# Mutating a nanobody against a DUF4252 domain-containing protein

The starting design is a 117-residue nanobody (VHH) modelled against a DUF4252 domain-containing protein from *Paenimyroides viscosum*. All structures and binding outcomes described here come from computation, and none from measurement.

Target sequence: MKKNILIISLFLIANSIFAQKVYKVNSVSWIYEKPEKYFYQTDNFSEIVNLGESLLNNEKNLNLNPDEDLLFSITKEENINFNIIISSYLSNNNIKTFGLDEYITELINVFKEKYKELETPINITKEKIQIDGKVFYVIKNIISNPEKNYTTYMYIGEIGNKELQITTVIDNPIDEKLITQSILNSKFK

Starting nanobody: QVQLQESGGGLVEAGGSLRLSCLGSGLFSSLKVAGWFRQAPGKEREFVASIFLGNGRTNYADSVKGRFTISRDNAKNTVYLQMSSLKPEDTAVYYCAGFRGLYDQVWGQGTQVTVSS

Predicted structure:
């Protein structure tokens, strides 16, 4: 009877962390909890995980992250591919090479040149924030196309001597609120 | 149009010092940032130090802070890495790199640094 209670308790603990995941980045652990009614995706969908980046790379094969490691993706629907809302990546630490401020400036210049080539209105802003005491830049980009407007948020910071990038693709205020809060609730231990 | 050539590598005992040089040719003045990177066998290339060629601001990897110093001499088109208090884990091929932008970069061929215990 006590063994069965312990096993049930361990099972409930495992289930309670199903929405929460821990990603080790060298000596730092990133603790992330997805909102309800969103779904983690597997690495097998990595080529379609970058919806926000694919909008930026349309017509031009711009390799921004050649050594990128996908950590996770989140979709709004359980089964797939077209509703990827969050993509999170690790890459080599270009932040150290340039310093965070200059790195972000150069990255935004790359996006602006891409939008000029695509004749897309340029609507990019940046903001420096802290998430659990770690400094991030957030690049907000409003993308308009004939079918719908999208807002992308790209969170870029140095975690565990790597560049952590979190990209979101948002098309409504409910998802914007829930997804943004889930990211801001991150812990880095 | 910019070419970089490292020199100054070699064998040194732990606790010793070594100075690497990176000589640039061509349009060296077009570079915004220069840096040193290293790669040990079986490992990924890693950042060591960088310097903004215009204002001299520097950045260092945590593993080398306080031991390594990057500097520049723009008149000689040269970037230096002064390495002190060398450890066996500093053993690697050291590469010089120059950057006009994130995706506009040039690399040298590398110079071997070996630190014996």
């Amino acid at each position: 009877m006590k063994k069965n209670i312990l096993i049930i308790s361990l099972f409930l603990i495992a289930n309670s962390i199903f929405a929460q995941k821990v990603y080790k980045v060298n000596s730092v652990s990133w603790i992330y909890e997805k909102p309800e009614k969103y779904f983690y995706q597997t690495d097998n969908f990595s080529e379609i995980v970058n919806l926000g980046e694919s909008l930026l790379n349309n017509e031009k094969n711009l390799n921004l992250n050649p050594d990128e490691d996908l950590l996770f993706s989140i979709t709004k629907e359980e089964n797939i591919n077209f509703n990827i809302i969050i993509s999170s990546y690790l890459s080599n630490n270009n932040i150290k090479t340039f310093g965070l401020d200059e790195y972000i400036t150069e990255l935004i210049n790359v996006f602006k040149e891409k939008y000029k080539e695509l004749e897309t209105p340029i609507n990019i802003t940046k903001e420096k924030i802290q998430i659990d005491g770690k400094v991030f830049y957030v690049i907000k980009n409003i993308i308009s196309n004939p079918e719908k407007n999208y807002t992308t948020y790209m969170y870029i910071g140095e975690i565990g001597n790597k560049e952590l990038q979190i990209t979101t693709v948002i098309d409504n205020p409910i998802d914007e609120k829930l997804i943004t809060q889930s990211i801001l609730n991150s812990k880095f231990k | 149009q910019v070419q970089l050539q490292e020199s100054g590598g070699g064998l040194v005992e732990a606790g010793g010092s070594l100075r690497l040089s990176c000589l640039g040719s061509g349009l060296f003045s077009s570079l915004k940032v220069a840096g040193w990177f290293r790669q040990a066998p079986g490992k990924e290339r890693e950042f060591v130090a960088s310097i903004f060629l215009g204002n001299g601001r520097t950045n260092y990897a945590d593993s080398v802070k306080g031991r390594f110093t990057i500097s520049r001499d723009n008149a000689k088109n040269t970037v230096y890495l002064q390495m002190s208090s060398l450890k066996p884990e500093d053993t690697a091929v050291y590469y010089c790199a120059g950057f006009r932008g994130l995706y506009d970069q040039v690399w040298g061929q590398g110079t071997q640094v070996t630190v014996s215990s």

Residues are numbered sequentially along each chain, without an antibody numbering scheme. The nanobody sits on a mostly helical surface running from target Asn93 to Glu113. Binder Phe47, Ser50, Phe52 and Phe99 gather around target Thr97 and Phe98, while Leu102 and Tyr103 of CDR3 extend the hydrophobic contact toward target Leu107 and Val110. Binder Lys32, Glu44 and Asp62 form salt bridges with target Glu106, Lys162 and Lys96, respectively.

Each variant is made from, and compared with, the working design, meaning the best obtained so far. All mutations are in the binder.

## 1. Gly101Ile/Tyr103Phe

In CDR3, Gly101 grazes target Phe98, and Tyr103 rests against target Leu64 and Val110. In the prediction, this pair seems highly unfavorable to binding, and it is dropped. The variant has no reliable pose from which to read new contacts. Either the branched isoleucine or the missing tyrosine hydroxyl could be responsible.

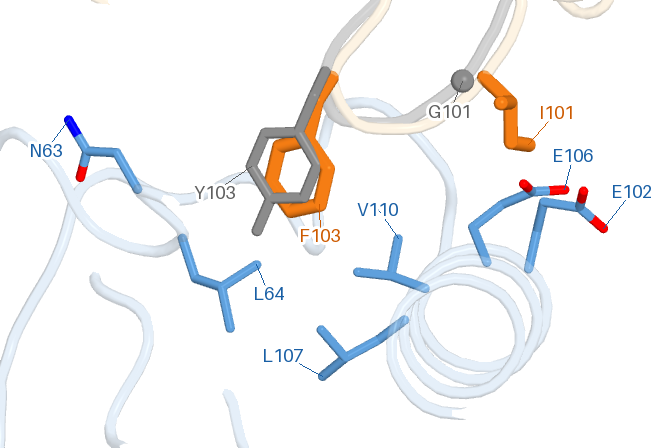
Gly101Ile/Tyr103Phe overlaid on the working design's pose, with old side chains in gray, new ones in orange and target residues, including Leu64, Glu106 and Val110, in blue. In every panel, a dashed line is a polar contact in that particular model; the description keeps to bonds found in a majority of the models.

## 2. Ser50Asn/Asn59Tyr/Tyr103Leu

Ser50 and Asn59 of CDR2 hydrogen-bond to the backbone of target Thr97 and Lys96, respectively, and Tyr103 contacts target Leu64 and Val110. With these mutations introduced, predicted affinity falls steeply, so the starting design stays. The complex cannot be placed with confidence. Larger side chains may disrupt the close approach that backbone hydrogen bonds require, although the lost aromatic ring could also matter.

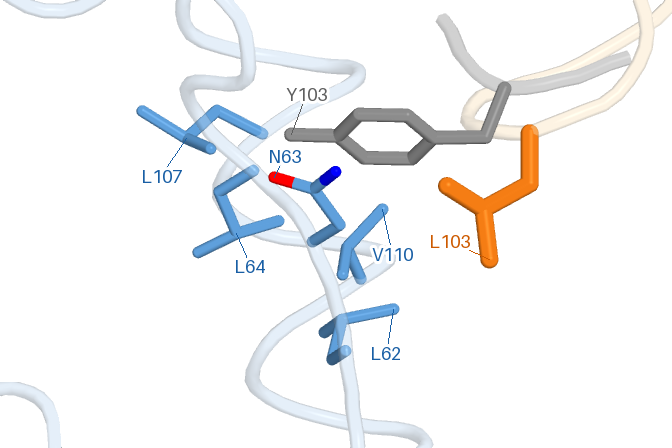
Tyr103Leu superimposed on the working design's pose, near target Leu64, Leu107 and Val110.

## 3. Ser50Asp/Phe99Leu/Tyr103Leu

Ser50 bonds to the backbone of target Thr97, Phe99 of CDR3 lies against target Thr97 and Phe98, and Tyr103 meets target Leu64 and Val110. If tested, this variant is expected to come out far behind the working design, and it is set aside. No dependable pose emerges. Aspartate would put a charge where serine fits closely, and the leucines give up flat packing surfaces; any of these may contribute.

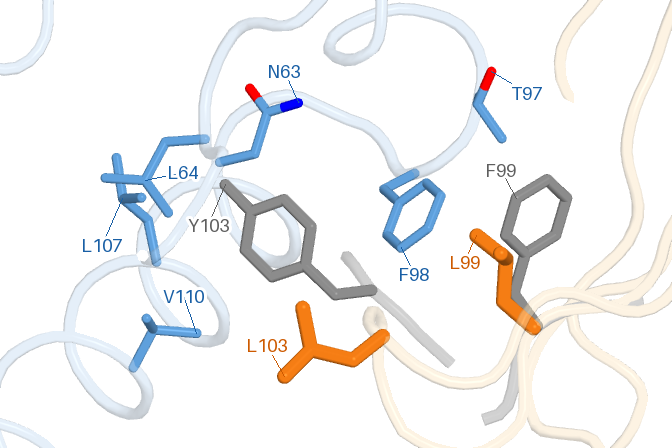
Phe99Leu and Tyr103Leu in the working design's pose, beside target Thr97, Phe98, Leu64 and Val110.

## 4. Val33Ile/Gly101Pro

Val33 of CDR1 and Gly101 of CDR3 make only glancing contact with target Thr97 and Phe98, respectively. The likely effect, as modelled, is much weaker binding, and neither mutation is kept. The binding mode becomes uncertain, which such marginal contacts do not explain. Proline may force an unsuitable bend at this point in CDR3.

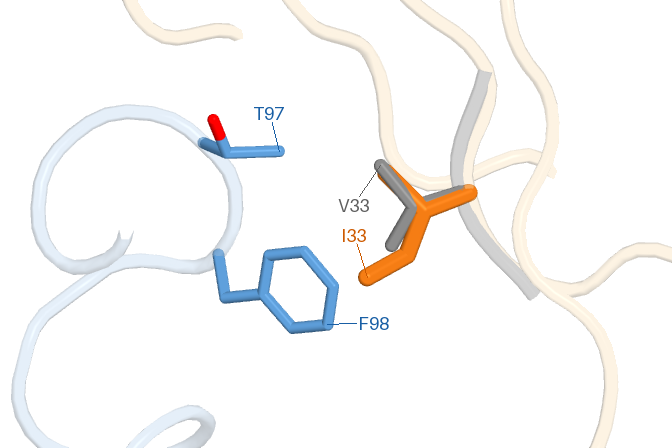
Val33Ile laid onto the working design's pose, next to target Thr97 and Phe98.

## 5. Asn55Ser/Phe99Tyr/Gly101Arg

Asn55 of CDR2 has no persistent target contact, Phe99 packs against target Thr97 and Phe98, and Gly101 skims target Phe98. Under these mutations, the interface is predicted to become much stronger, and the variant becomes the working design.

Ser55 likewise makes no steady contact, Tyr99 preserves the aromatic packing, and Arg101 just reaches target Glu106. Binder Asn59 gains a hydrogen bond to the backbone of target Thr97. Arginine plausibly suits this acidic stretch of helix, and tyrosine adds a polar group without giving up the ring, but no single mutation can be credited.

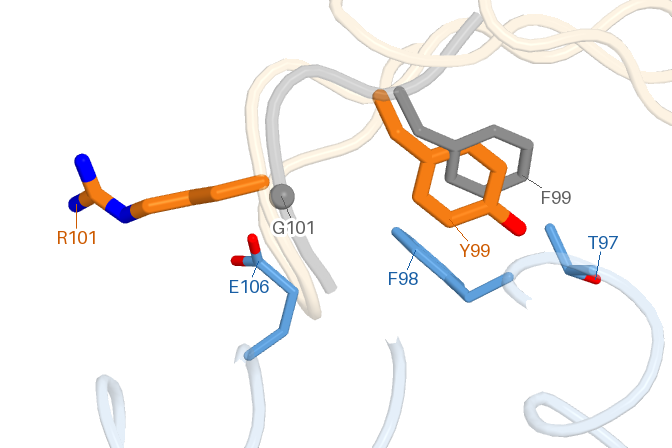
Phe99Tyr and Gly101Arg with target Thr97, Phe98 and Glu106.

## 6. Lys32Leu/Val33Asn/Leu102Phe

In CDR1, Lys32 pairs with target Glu106, and Val33 now rests on target Phe98. Leu102 of CDR3 nestles among target Asn94, Phe98, Tyr103, Glu106 and Leu107. This combination appears strongly unfavorable to predicted binding and is discarded. No credible pose is found. Leucine cannot form the salt bridge, asparagine makes a nonpolar contact polar, and phenylalanine may crowd its neighbors.

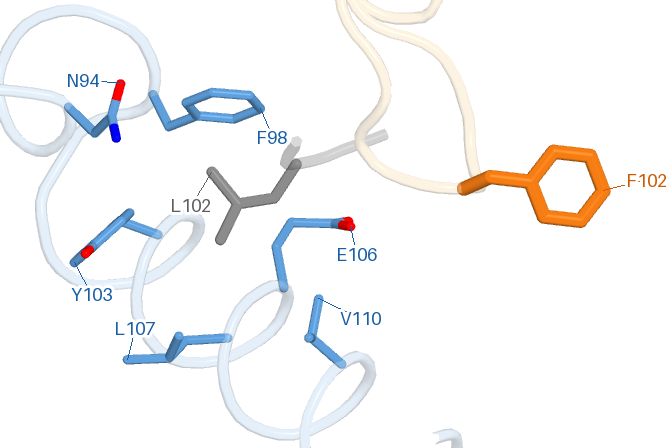
Leu102Phe overlaid on the working design's pose, among target Asn94, Phe98, Tyr103, Glu106 and Leu107.

## 7. Lys32Leu/Arg101His

Lys32 forms the salt bridge to target Glu106, a residue that Arg101 touches lightly. With both replaced, computed affinity drops sharply, and the working design is unchanged. The nanobody has no well-defined placement. Since histidine is mostly neutral at physiological pH, the variant removes both positive charges near target Glu106, a plausible cause of the loss.

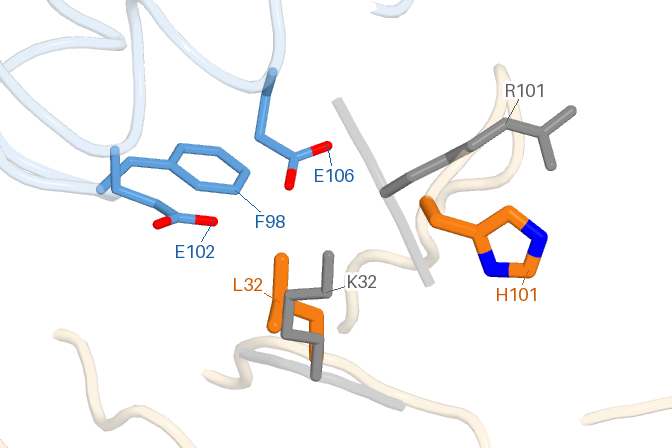
Lys32Leu and Arg101His placed in the working design's pose, near target Phe98, Glu102 and Glu106.

## 8. Asn59Leu/Leu102Met

Asn59 hydrogen-bonds to the backbone of target Thr97, and Leu102 fills the space around target Phe98, Tyr103 and Leu107. If tested, the variant should fall behind the working design according to the prediction, so it is not adopted.

Met102 keeps the same partners as leucine. Leu59 packs against target Phe98, but its side chain cannot hydrogen-bond. Elsewhere, binder Phe37 gains contact with target Asn93, while binder Lys32 loses its salt bridge to target Glu106. The added packing apparently does not repay the lost polar interactions.

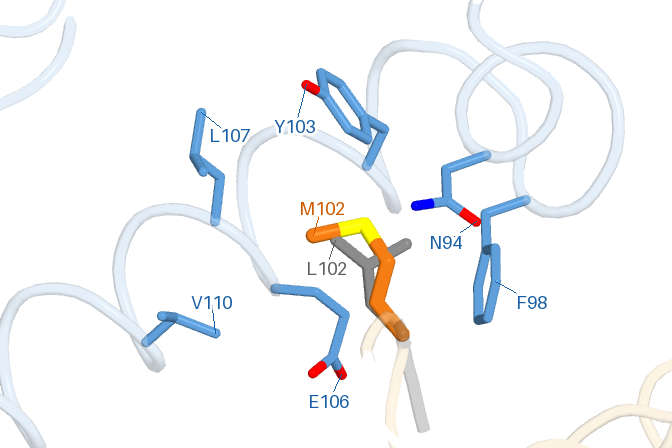
Leu102Met surrounded by target Asn94, Phe98, Tyr103, Glu106 and Leu107.

## 9. Val33Pro/Asn59His/Tyr99Ser

Val33 contacts target Phe98, Asn59 bonds to the backbone of target Thr97, and Tyr99 lies across both target residues. The expected effect is that binding gets far weaker, and the variant is rejected. Its pose is too uncertain to interpret. Serine probably leaves a gap where the ring lay, while proline and histidine may further disturb the fit.

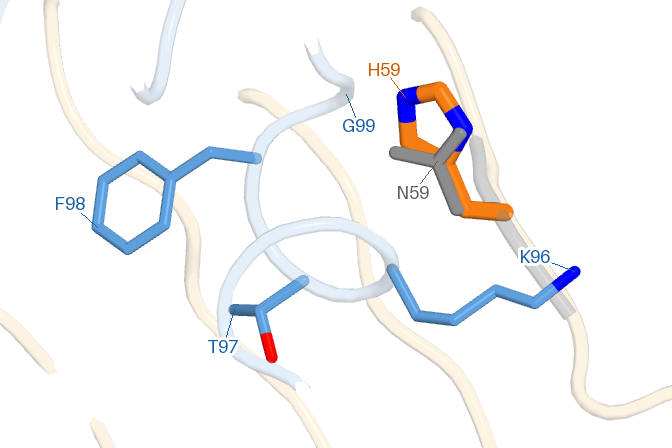
Asn59His superimposed on the working design's pose, beside target Lys96, Thr97, Phe98 and Gly99.

## 10. Lys32Thr/Phe52Tyr/Asn59Glu

Lys32 pairs with target Glu106, Phe52 of CDR2 leans on target Phe98 and Glu102, and Asn59 bonds to the backbone of target Thr97. Under these mutations, the modelled interface becomes much weaker, and none is retained. No trustworthy pose results. Removing a positive charge and adding a negative one probably suits this acidic helix poorly, and the effect of the added hydroxyl cannot be separated out.

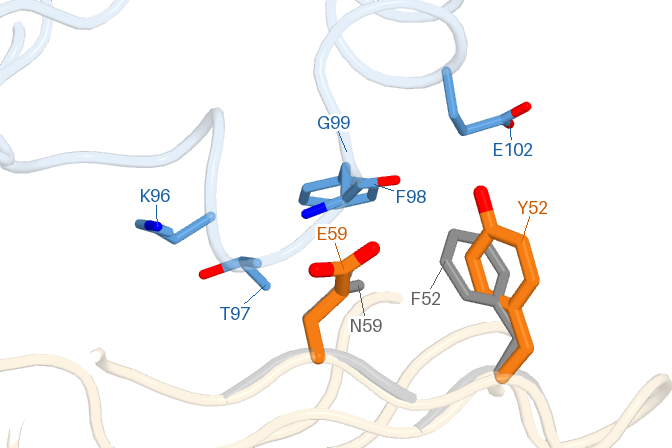
Phe52Tyr and Asn59Glu in the working design's pose, with target Thr97, Phe98 and Glu102.

## 11. Tyr99Arg/Tyr103Phe

Tyr99 covers target Thr97 and Phe98, while binder Tyr103 rests on target Val110. The pair seems very unfavorable to computed binding and is left behind. The complex again lacks a reliable arrangement. Arginine may be a poor substitute for a packed ring. Tyr103Phe also appears in variant 1, which raises the possibility that the hydroxyl matters, without establishing it.

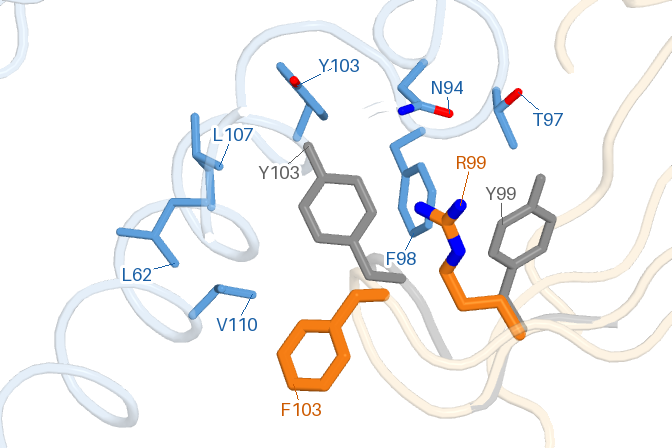
Tyr99Arg and Tyr103Phe laid onto the working design's pose, near target Thr97, Phe98, Leu107 and Val110.

## 12. Val33Leu/Phe52Ile/Tyr103Val

Val33 and Phe52 both contact target Phe98, Phe52 also meets target Glu102, and binder Tyr103 touches target Val110. With these substitutions introduced, predicted affinity falls a long way, and the working design stands. No convincing pose is obtained. All the replacements are hydrophobic, which suggests that shape and reach matter as well as nonpolar character.

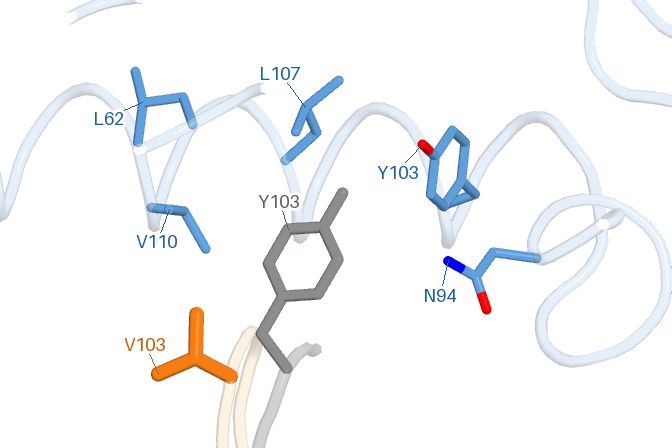
Tyr103Val overlaid on the working design's pose, near target Leu62, Tyr103, Leu107 and Val110.

## 13. Ala34Val/Arg100Pro

Neither Ala34 of CDR1 nor Arg100 of CDR3 has a lasting contact with the target. If tested, this variant is predicted to come out ahead of the working design, and both mutations are carried forward.

The new residues make no steady target contact either. However, framework Phe37 now packs against target Asn93, and framework Phe47 gains a backbone hydrogen bond to it, while binder Glu44 loses its salt bridge to target Lys162. The benefit is presumably indirect: valine may improve internal packing, or proline may hold CDR3 in a suitable shape.

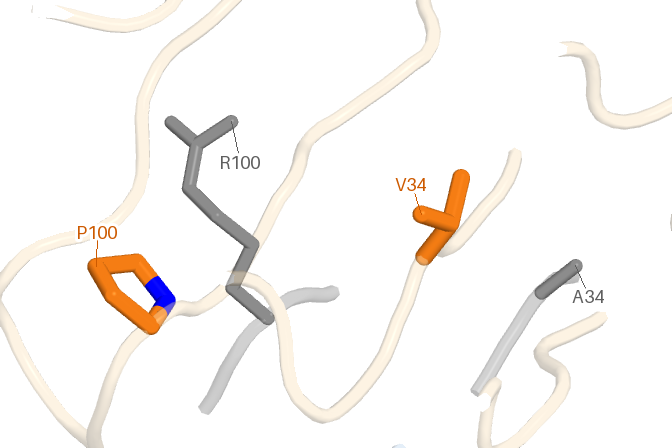
Ala34Val and Arg100Pro, with no target residue close enough to be drawn.

## 14. Lys32Asn/Asn59Thr/Tyr103Thr

Lys32 bridges to target Glu106, Asn59 bonds to the backbone of target Thr97, and binder Tyr103 now spans target Leu107 and Val110. The likely effect on modelled binding is a large loss, so the variant is not kept. Its position on the target is unresolved. The shorter replacements probably cannot reproduce the charge pairing, hydrogen bond or aromatic packing of the originals.

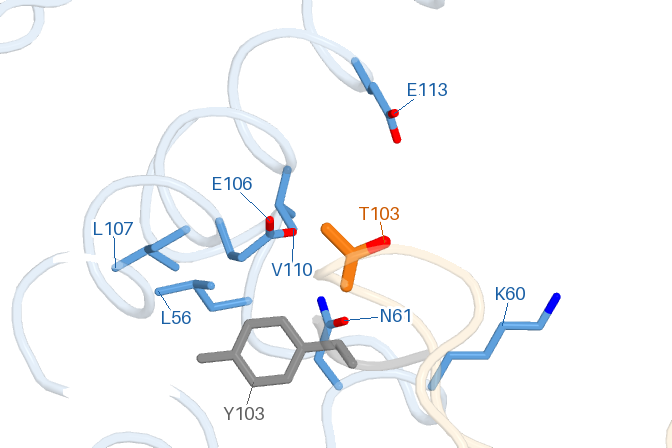
Tyr103Thr placed in the working design's pose, near target Leu56, Lys60, Leu107 and Val110.

## 15. Leu102Asp/Asp104Phe

Leu102 sits among target Asn94, Phe98, Tyr103, Glu106 and Leu107, whereas Asp104, also in CDR3, only brushes target Lys60. Under this pair, the interface is expected to become far weaker, and both mutations are discarded. No pose can be assigned confidently. Aspartate would bring a negative charge into largely nonpolar surroundings beside target Glu106, a probable penalty, though Phe104 may contribute too.

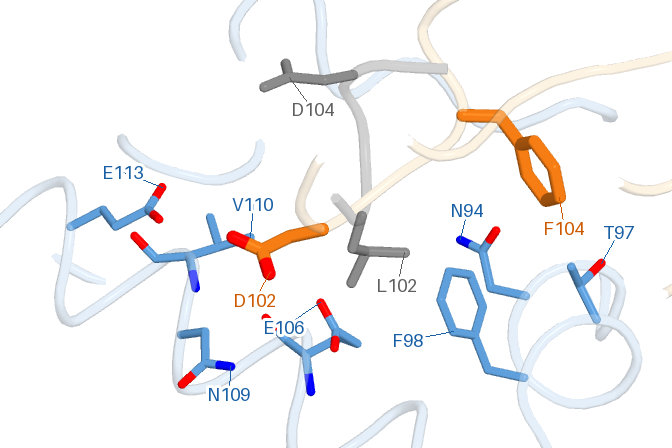
Leu102Asp and Asp104Phe superimposed on the working design's pose, with target Asn94, Phe98, Glu106 and Val110.

## 16. Phe52Leu/Tyr103Gly/Asp104Asn

Phe52 lies against target Phe98 and Glu102, binder Tyr103 covers target Leu107 and Val110, and Asp104 grazes target Lys60. These mutations seem highly unfavorable to predicted binding and are not adopted. The variant yields no dependable pose. Losing both aromatic rings probably strips away packing surface, and glycine may also loosen CDR3.

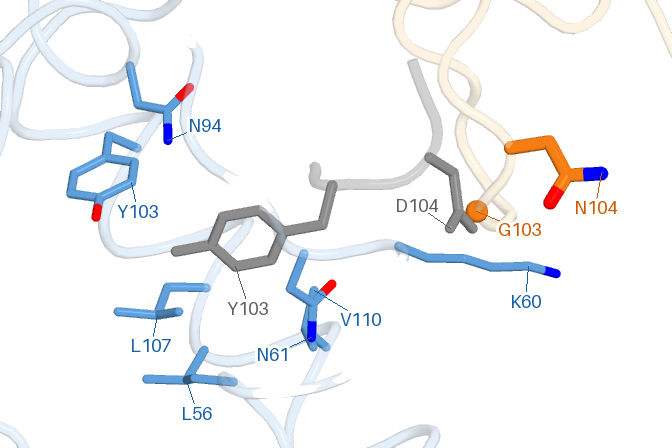
Tyr103Gly and Asp104Asn in the working design's pose, near target Lys60, Leu107 and Val110.

## The resulting design and what the target favors

The best design is variant 13, which carries Ala34Val/Asn55Ser/Phe99Tyr/Arg100Pro/Gly101Arg. It is predicted to bind far better than the starting design, although its interface is modelled with only moderate confidence.

Final nanobody: QVQLQESGGGLVEAGGSLRLSCLGSGLFSSLKVVGWFRQAPGKEREFVASIFLGSGRTNYADSVKGRFTISRDNAKNTVYLQMSSLKPEDTAVYYCAGYPRLYDQVWGQGTQVTVSS

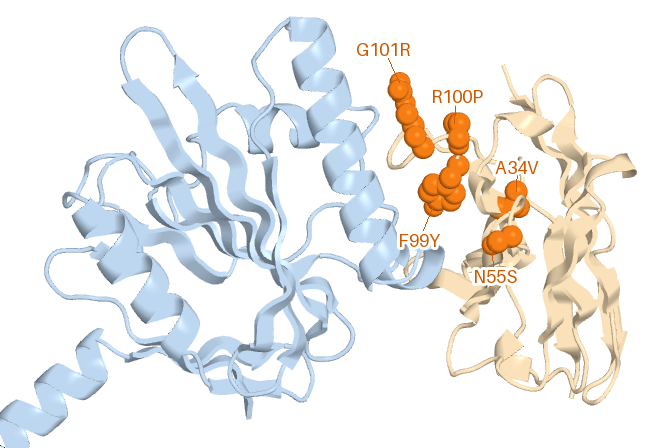
The whole final complex, with the target in pale blue, the binder in pale orange and the side chains that differ from the start as orange spheres.

Because every variant combines mutations, preferences at individual positions remain inferences. The predictions favor close packing around target Thr97 and Phe98, supplied by binder Val33 and aromatic rings at binder positions 47, 52 and 99. Further along the target surface, they favor binder Leu102 between target Phe98, Tyr103 and Leu107, and a tyrosine at binder position 103 against target Leu107 and Val110.

Polar side chains complete the fit. Binder Ser50 and Asn59 hydrogen-bond to the backbone of target Thr97, and binder Arg57 to that of target Phe98. Positive charge appears to suit the acidic helix, where binder Lys32 pairs with target Glu106 and, in the final model, binder Arg101 with target Glu113. Framework Phe37 and Phe47 engage target Asn93, perhaps helped indirectly by binder Val34 and Pro100. Binder Glu44 lies near target Glu68, a possible repulsion that no variant addresses.

The predictions disfavor variants that remove the charge of binder Lys32, replace binder Ser50, Asn59 or Tyr103, give up the ring at binder position 52 or 99, or put an acidic side chain in place of binder Leu102.